The binder covered a largely helical surface of alpha-ketoglutarate-dependent dioxygenase alkB homolog 3 from Branchiostoma, where a hydrophobic patch of tryptophan, methionine and isoleucine lay among acidic and polar side chains. It was a minibinder of 64 residues, folded as two helices joined by a loop. All structures and effects on binding described here were inferred by computation, not observed in experiments.

Target sequence: MQSSKDKRRRLRLQGSRAVQAGKPVKPFGGPGRGRGGGAVGGGGQQQQTPGYSGDDNSRSSAEPRQMRGSKPTWLEKDERLGEKSFVFHQPTKAIRKPPDPKVIKEDGVFEISSSPSGVSRLRYFPHFVDPKEADWMFDQLEAEIPWRQRKGIDREGVEYLQPRLTAWFGEIPYSYSRLTHEANPHWHPIVTMLRDHITQSCGHTFNSVLCNLYRDDKDSIAWHSDNEYSLRKNPIIASLTLGAIRTFELRKNPPPEEDGDYTYTERVKIPLNHGSLLIMEGATQEDWQHRVPKEYHDRGARINLTFRTIYPEEES

Starting binder sequence: MSRAEEIAYLEALERSLEEMIEEQKREWRENRDQTPVSEKTNRLVLRFLRKRLRRARERLRRLS

Structure prediction before any mutation:
Amino acid sequence: MQSSKDKRRRLRLQGSRAVQAGKPVKPFGGPGRGRGGGAVGGGGQQQQTPGYSGDDNSRSSAEPRQMRGSKPTWLEKDERLGEKSFVFHQPTKAIRKPPDPKVIKEDGVFEISSSPSGVSRLRYFPHFVDPKEADWMFDQLEAEIPWRQRKGIDREGVEYLQPRLTAWFGEIPYSYSRLTHEANPHWHPIVTMLRDHITQSCGHTFNSVLCNLYRDDKDSIAWHSDNEYSLRKNPIIASLTLGAIRTFELRKNPPPEEDGDYTYTERVKIPLNHGSLLIMEGATQEDWQHRVPKEYHDRGARINLTFRTIYPEEES
Amino acid sequence: MSRAEEIAYLEALERSLEEMIEEQKREWRENRDQTPVSEKTNRLVLRFLRKRLRRARERLRRLS
Repeated sequence: MQSSKDKRRRLRLQGSRAVQAGKPVKPFGGPGRGRGGGAVGGGGQQQQTPGYSGDDNSRSSAEPRQMRGSKPTWLEKDERLGEKSFVFHQPTKAIRKPPDPKVIKEDGVFEISSSPSGVSRLRYFPHFVDPKEADWMFDQLEAEIPWRQRKGIDREGVEYLQPRLTAWFGEIPYSYSRLTHEANPHWHPIVTMLRDHITQSCGHTFNSVLCNLYRDDKDSIAWHSDNEYSLRKNPIIASLTLGAIRTFELRKNPPPEEDGDYTYTERVKIPLNHGSLLIMEGATQEDWQHRVPKEYHDRGARINLTFRTIYPEEES
Repeated sequence: MSRAEEIAYLEALERSLEEMIEEQKREWRENRDQTPVSEKTNRLVLRFLRKRLRRARERLRRLS
């Protein structure tokens, strides 16, 4: 009896959520055009479209052939040093180790890195929507959003199903990672209300939303950044969560000399609560990747609404 | 935030909520596909907005 409906019902009955109102601001401005990549729960087509299989670094060939298969026999002291014996030399460098992930569970403003690209900033509101309000929003959105499971094409040209359902609202088409969502100006009334409420809280207007449904623990989105040209530089991205908790992960991009090796970079983990709002801003999309990984225990369904400002593309 | 800034913020919030309520009512009147499901959604959205509006007005009165 492990259906998402059962898990959703259990989650609804828990009632352990709280709502926090943010600061209101002026209503949003007019619409824009544009395309965006996936954000927090914005769930673009990254798993379906990226040339990677590519939801992590675990496929690096770290084990096999790098290690000269030879045994380090020269490390053994073979005989007394006074007779041209082998001398063991200790490494002169400290051994690097991965930093522990930072876990964000409470409301606040978190500057997670600084670089020439600017400050990467997260704002987290774990109780943005009251749990009772979040419950009925979840129920209506699950039933009324036109959820579809879309296909992607990997780098080898192989079709695969995205491991989540999606829907799009926006005045202009949205394309990223070889998938186009057609314009859909008929916003769901709950989504419009949430967009405008978020604008009042953060002072930023949005003209688009990618809706994601993670049906259970097996649905996911791979590592990506929201760096499509249609978002311009330093996009402000707002991610609202309804339903089951899922962990949102960020990893910092390594320096260029480390060739895409994330082993030693900083990580952040955020358990995204029912009714929570996460805002990513500053250099976060330039300096970090993010994902919602598969989990290894039963989870109910999660709806994510990822709001972006999309600017028209210019054809040259 | 100063008291004057908080009052200005709440006045802007009040106007925004009033506008959202009127827009939701207009969209509902113009909706050609009024079903029991969509009626429930309309009712719940208006209830949410009206609750927020009452809270904003109460905060304004306490600051006046």

Each mutant was built on the incumbent, the best design up to that point, and compared with it. Substitutions were always in the binder.

The first mutant carried T41→N/K51→R in the second helix. T41 had hydrogen-bonded to target Q140 and E144 and rested against I190, while binder K51 had formed a salt bridge with target E133. The predicted effect was strongly negative, and the starting design was retained. The mutant could not be placed reliably on the target. Asparagine may have been unable to combine hydrogen bonding and packing as threonine did, but the two substitutions could not be separated.

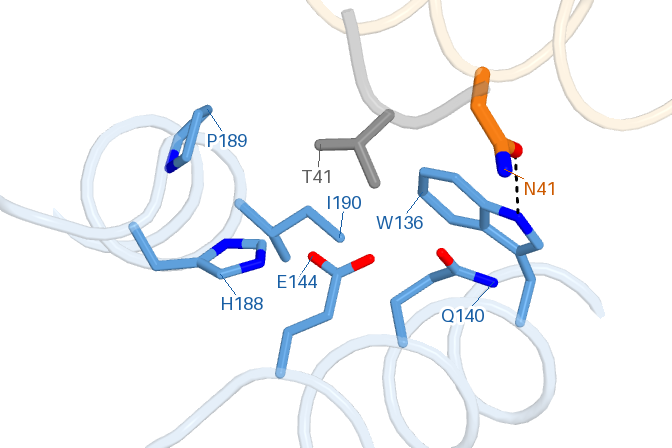
The binder substitution T41→N, with the old side chain in gray, the new one in orange and target residues, including Q140, E144 and I190, in blue. Here and below, any dashes link polar atoms that lie close in one sampled model; the text counts only contacts that most of the models share.

K40→R changed a lysine in the same helix that had only grazed target Q140. This mutant was predicted to bind more tightly and became the incumbent. The arginine lay against Q140 and hydrogen-bonded to it. Its broad guanidinium group probably engaged the amide well enough to offset the nearby positive charge of target R8.

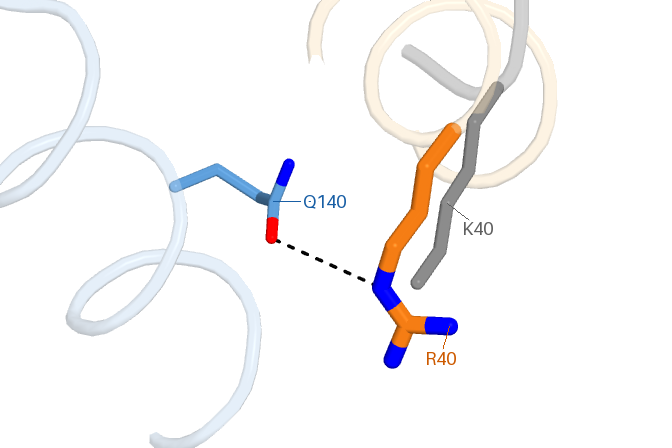
The binder substitution K40→R beside target Q140.

K51→Y replaced a lysine that, in the incumbent, formed salt bridges with target D130 and E133. Predicted binding was much weaker, and the lysine was kept. No dependable bound arrangement emerged. The likely cause was the loss of a positive charge facing these acidic residues, which a bulky, neutral ring could not supply.

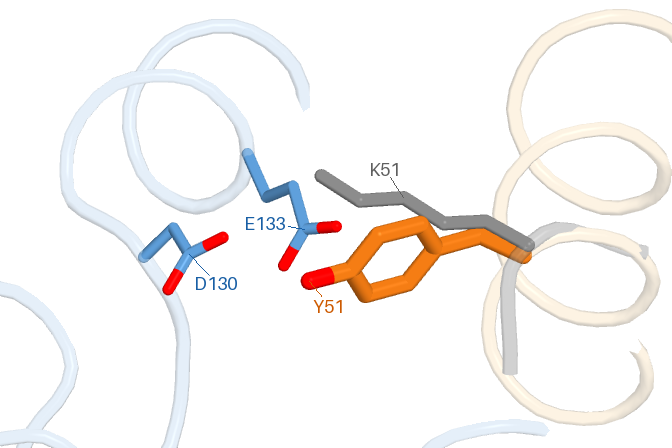
K51→Y near target D130 and E133, with the mutant laid onto the earlier design's pose.

R40→E reversed the charge of the arginine that packed against and hydrogen-bonded to target Q140, close to target R8. The substitution was expected to hurt and was not adopted. The binder shifted, and the glutamate scarcely reached Q140. Removing the like-charge pairing with R8 apparently did not make up for the lost interaction.

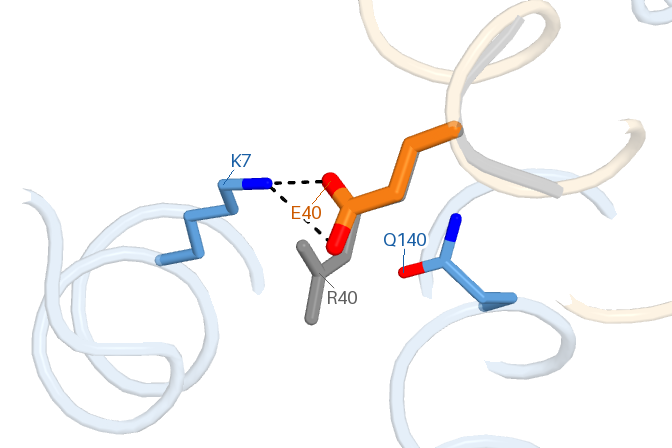
R40→E near target K7 and Q140, with the old binder laid onto the new pose.

In the first helix, M20→Q altered a methionine that lay against target M193 and D196. It was predicted to boost binding greatly, and the mutant became the incumbent. The glutamine kept only the D196 contact, and the binder repositioned. In its loop, S38 gained hydrogen bonds to target Q140 and E144, while V37 moved onto target P189, giving up its packing on E144 and a backbone hydrogen bond to Q140. Binder K51 also lost its salt bridge to target D130. A polar amide may have suited the neighbourhood of D196 better than methionine, although much of the gain could have come from the rearranged loop contacts.

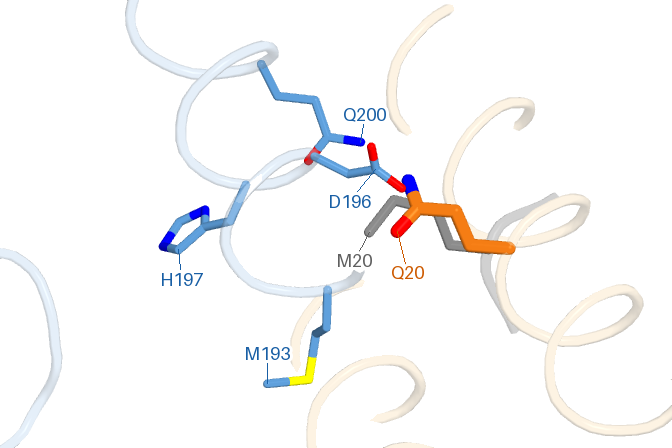
The binder substitution M20→Q with target M193, D196, H197 and Q200.

S16→A/E27→W changed two more positions in the first helix. S16 had hydrogen-bonded to target Q200, whereas binder E27 had no persistent partner. The predicted effect was positive, and both substitutions were carried forward. In the adjusted pose, the alanine made only marginal contact with Q200, and the tryptophan packed against target P189. Aromatic rings sit well on proline, and alanine favors helices, so either substitution might have contributed.

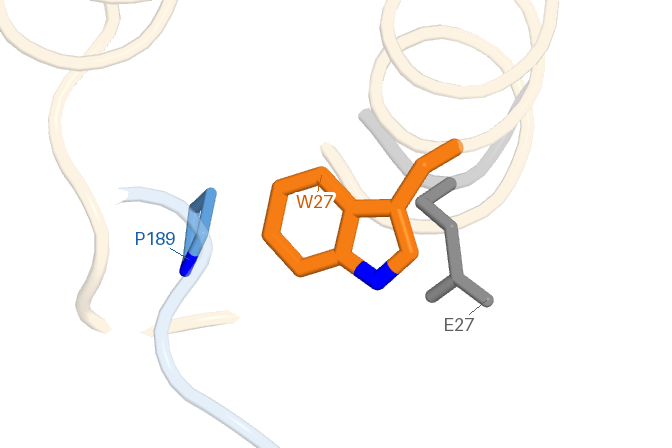
The binder substitution E27→W beside target P189.

Y9→I/V37→H involved the first helix and the loop. Y9 had touched target V25 and hydrogen-bonded to the backbone of Q200, and binder V37 had rested on target H188 and P189. The mutant was predicted to bind more weakly and was set aside. The isoleucine made no lasting contact, while the histidine kept the valine's partners. As the pose moved, binder R40 regained a hydrogen bond to target Q140, but binder L49 left target M193. Poorer packing may have been responsible, though neither substitution could be singled out.

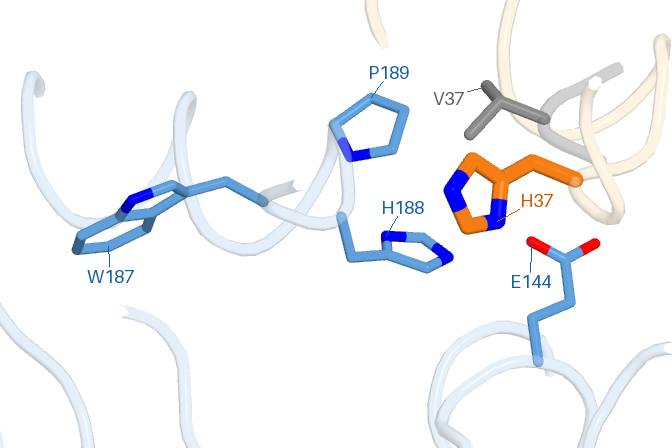
The binder substitution V37→H with target E144, W187, H188 and P189.

R40→N/R52→Q exchanged two arginines of the second helix for amides. In this incumbent R40 only brushed target Q140, whereas binder R52 lay against target H197 and hydrogen-bonded to both H197 and Q200. Predicted binding was essentially unchanged, so the incumbent stood. The asparagine remained at the fringe of Q140, and the glutamine barely reached H197. The hydrogen bonds of R52 thus appeared dispensable, and the earlier advantage of R40 seemed to have depended on the pose.

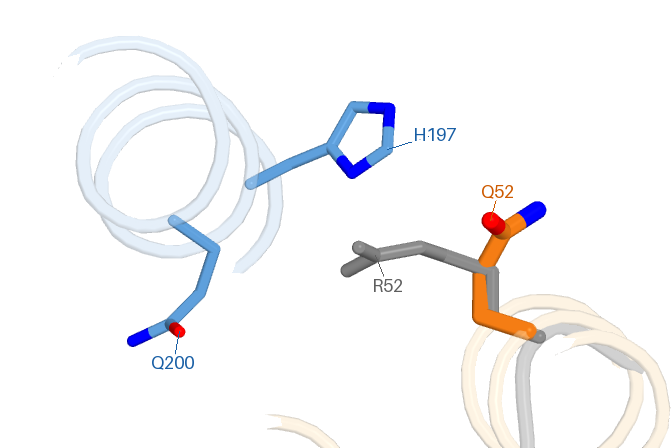
The binder substitution R52→Q beside target H197 and Q200.

Y9→T shortened the side chain that had reached target V25 and the Q200 backbone. The predicted effect was neutral, and the tyrosine stayed. The binder shifted, leaving the threonine without a stable contact, which suggested that the tyrosine's interactions added little.

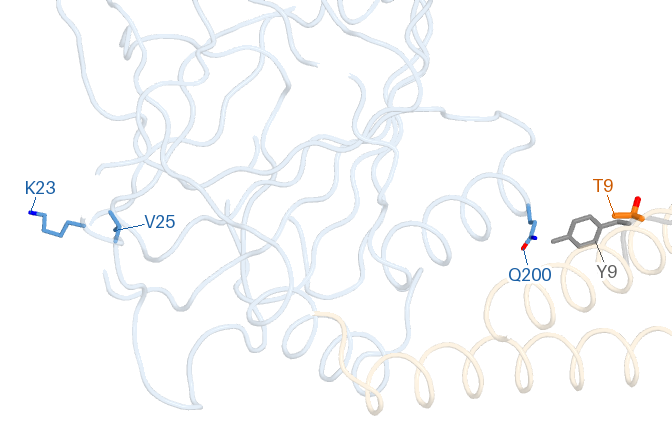
The binder substitution Y9→T with target K23, V25 and Q200.

R40→Q/V45→M altered the arginine at the edge of target Q140 and a second-helix valine seated on target P189, I190 and M193. The pair was predicted to diminish binding and was not kept. The glutamine was as peripheral as the arginine, while the methionine retained the valine's partners and also reached target W136. However, the pose changed, binder Y9 and R52 lost their hydrogen bonds to target Q200, and binder E23 approached the similarly charged target D196. The longer methionine may have displaced the binder despite its added contact, but it was not tested alone.

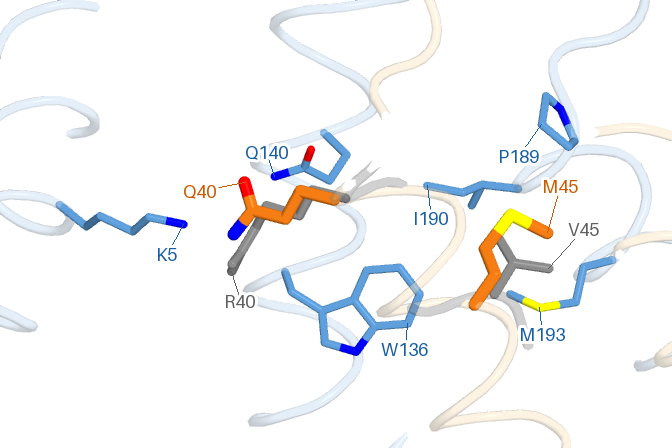
The binder substitutions R40→Q/V45→M with target W136, Q140, P189, I190 and M193.

Q20→N/R59→Q shortened the glutamine that lay on target D196 and neutralized a second-helix arginine with no regular target contact. The mutant was predicted to bind about as tightly as the incumbent, which was retained. The asparagine hydrogen-bonded to target Q200 instead, and a shift brought binder E23 near target D196. Position 20 seemed to accept either amide, perhaps because the new hydrogen bond balanced the repulsion.

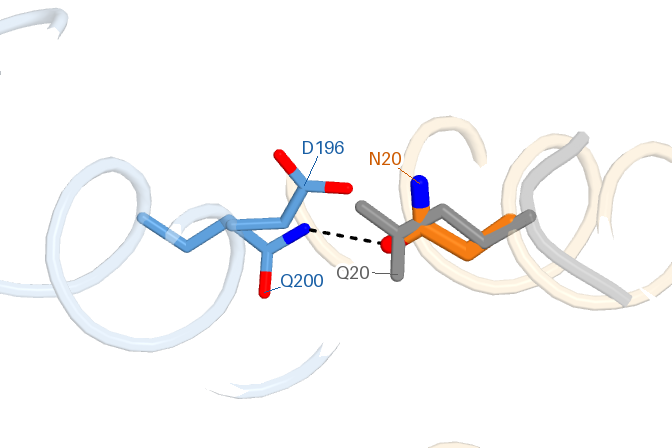
The binder substitution Q20→N beside target D196 and Q200.

F48→Y added a hydroxyl to the second-helix ring nestled among target E133, W136, M137, M193 and H197. It was expected neither to help nor to hurt, and the phenylalanine remained. The tyrosine preserved most of the packing and hydrogen-bonded to H197. In the altered pose, binder R52 lost its own hydrogen bond to that histidine, and binder R55 formed a salt bridge with target D130. These exchanges probably cancelled out.

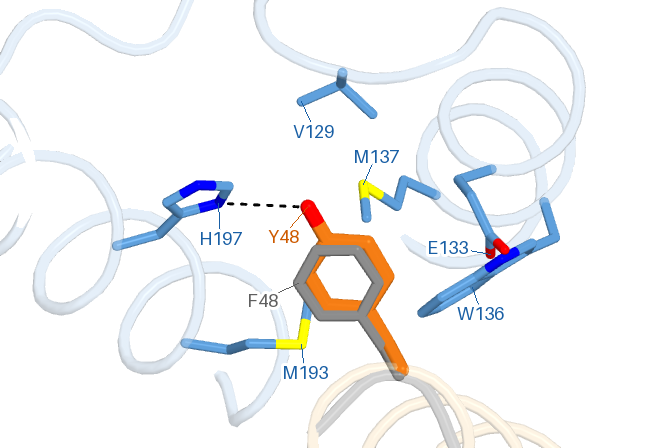
The binder substitution F48→Y with target E133, W136, M137, M193 and H197.

Y9→R put a charged residue in place of the tyrosine that contacted target V25 and the Q200 backbone. Predicted binding stayed about the same, and the substitution was not taken up. Like threonine, arginine found no steady partner. Tolerance of both hinted that V37→H had been the costly half of Y9→I/V37→H, although an effect peculiar to isoleucine was not excluded.

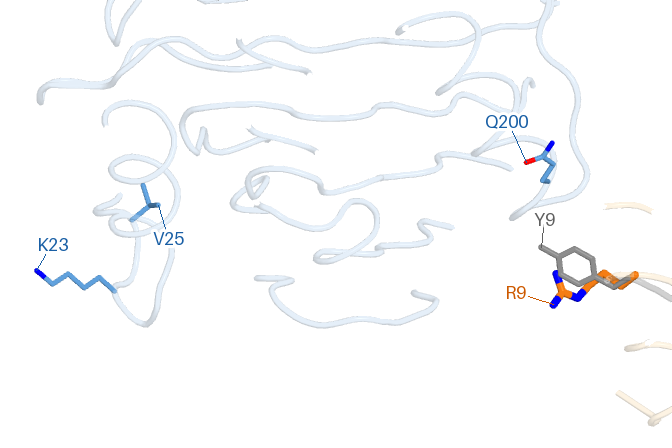
The binder substitution Y9→R with target K23, V25 and Q200.

Q34→S/P36→I fell in the binder's loop, where Q34 had no consistent target contact and P36 skimmed target E144. The predicted effect was negligible, leaving the incumbent in place. Neither new side chain engaged the target any further, presumably because both positions lay at the margin of the interface.

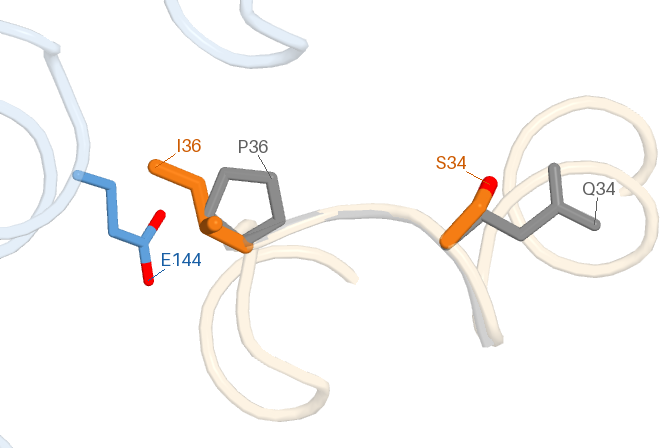
The binder substitutions Q34→S/P36→I with target E144.

The best design overall carried S16→A/M20→Q/E27→W/K40→R. It was predicted to bind far more tightly than the starting design, and its interface was modelled with confidence.

Final binder sequence: MSRAEEIAYLEALERALEEQIEEQKRWWRENRDQTPVSERTNRLVLRFLRKRLRRARERLRRLS

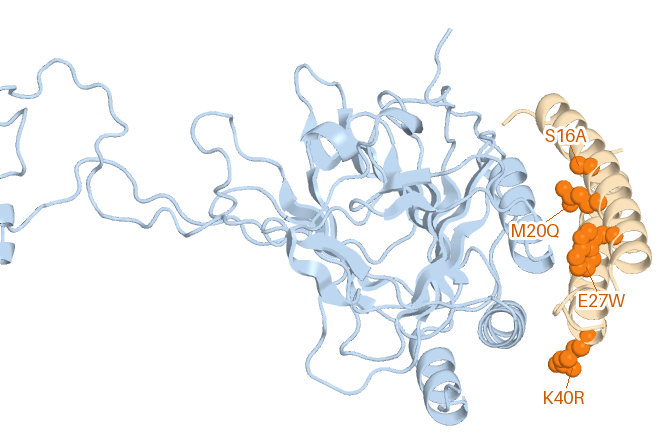
The final complex, with the target in pale blue, the binder in pale orange and the side chains that differ from the start as orange spheres.

Taken together, the predictions favored a hydrophobic face on the binder's second helix, with L44, V45, F48 and L49 covering the patch around target W136, I190 and M193. A compact residue appeared to suit position 45, and either phenylalanine or tyrosine served at 48. Around this core, the favored design had lysine at 51 against target E133, and small hydroxyl side chains at 38 and 41 bonded to target Q140 and E144. It also placed an amide at 20 near target D196, and V37 and W27 on target P189, the tryptophan having been assessed only together with A16. Arginine at 40 was predicted to help where it could engage Q140, whereas binder positions 9, 34, 36, 52 and 59 tolerated change. The predictions argued against tyrosine at 51, glutamate at 40 and methionine at 20, and against the pairs T41→N/K51→R, Y9→I/V37→H and R40→Q/V45→M.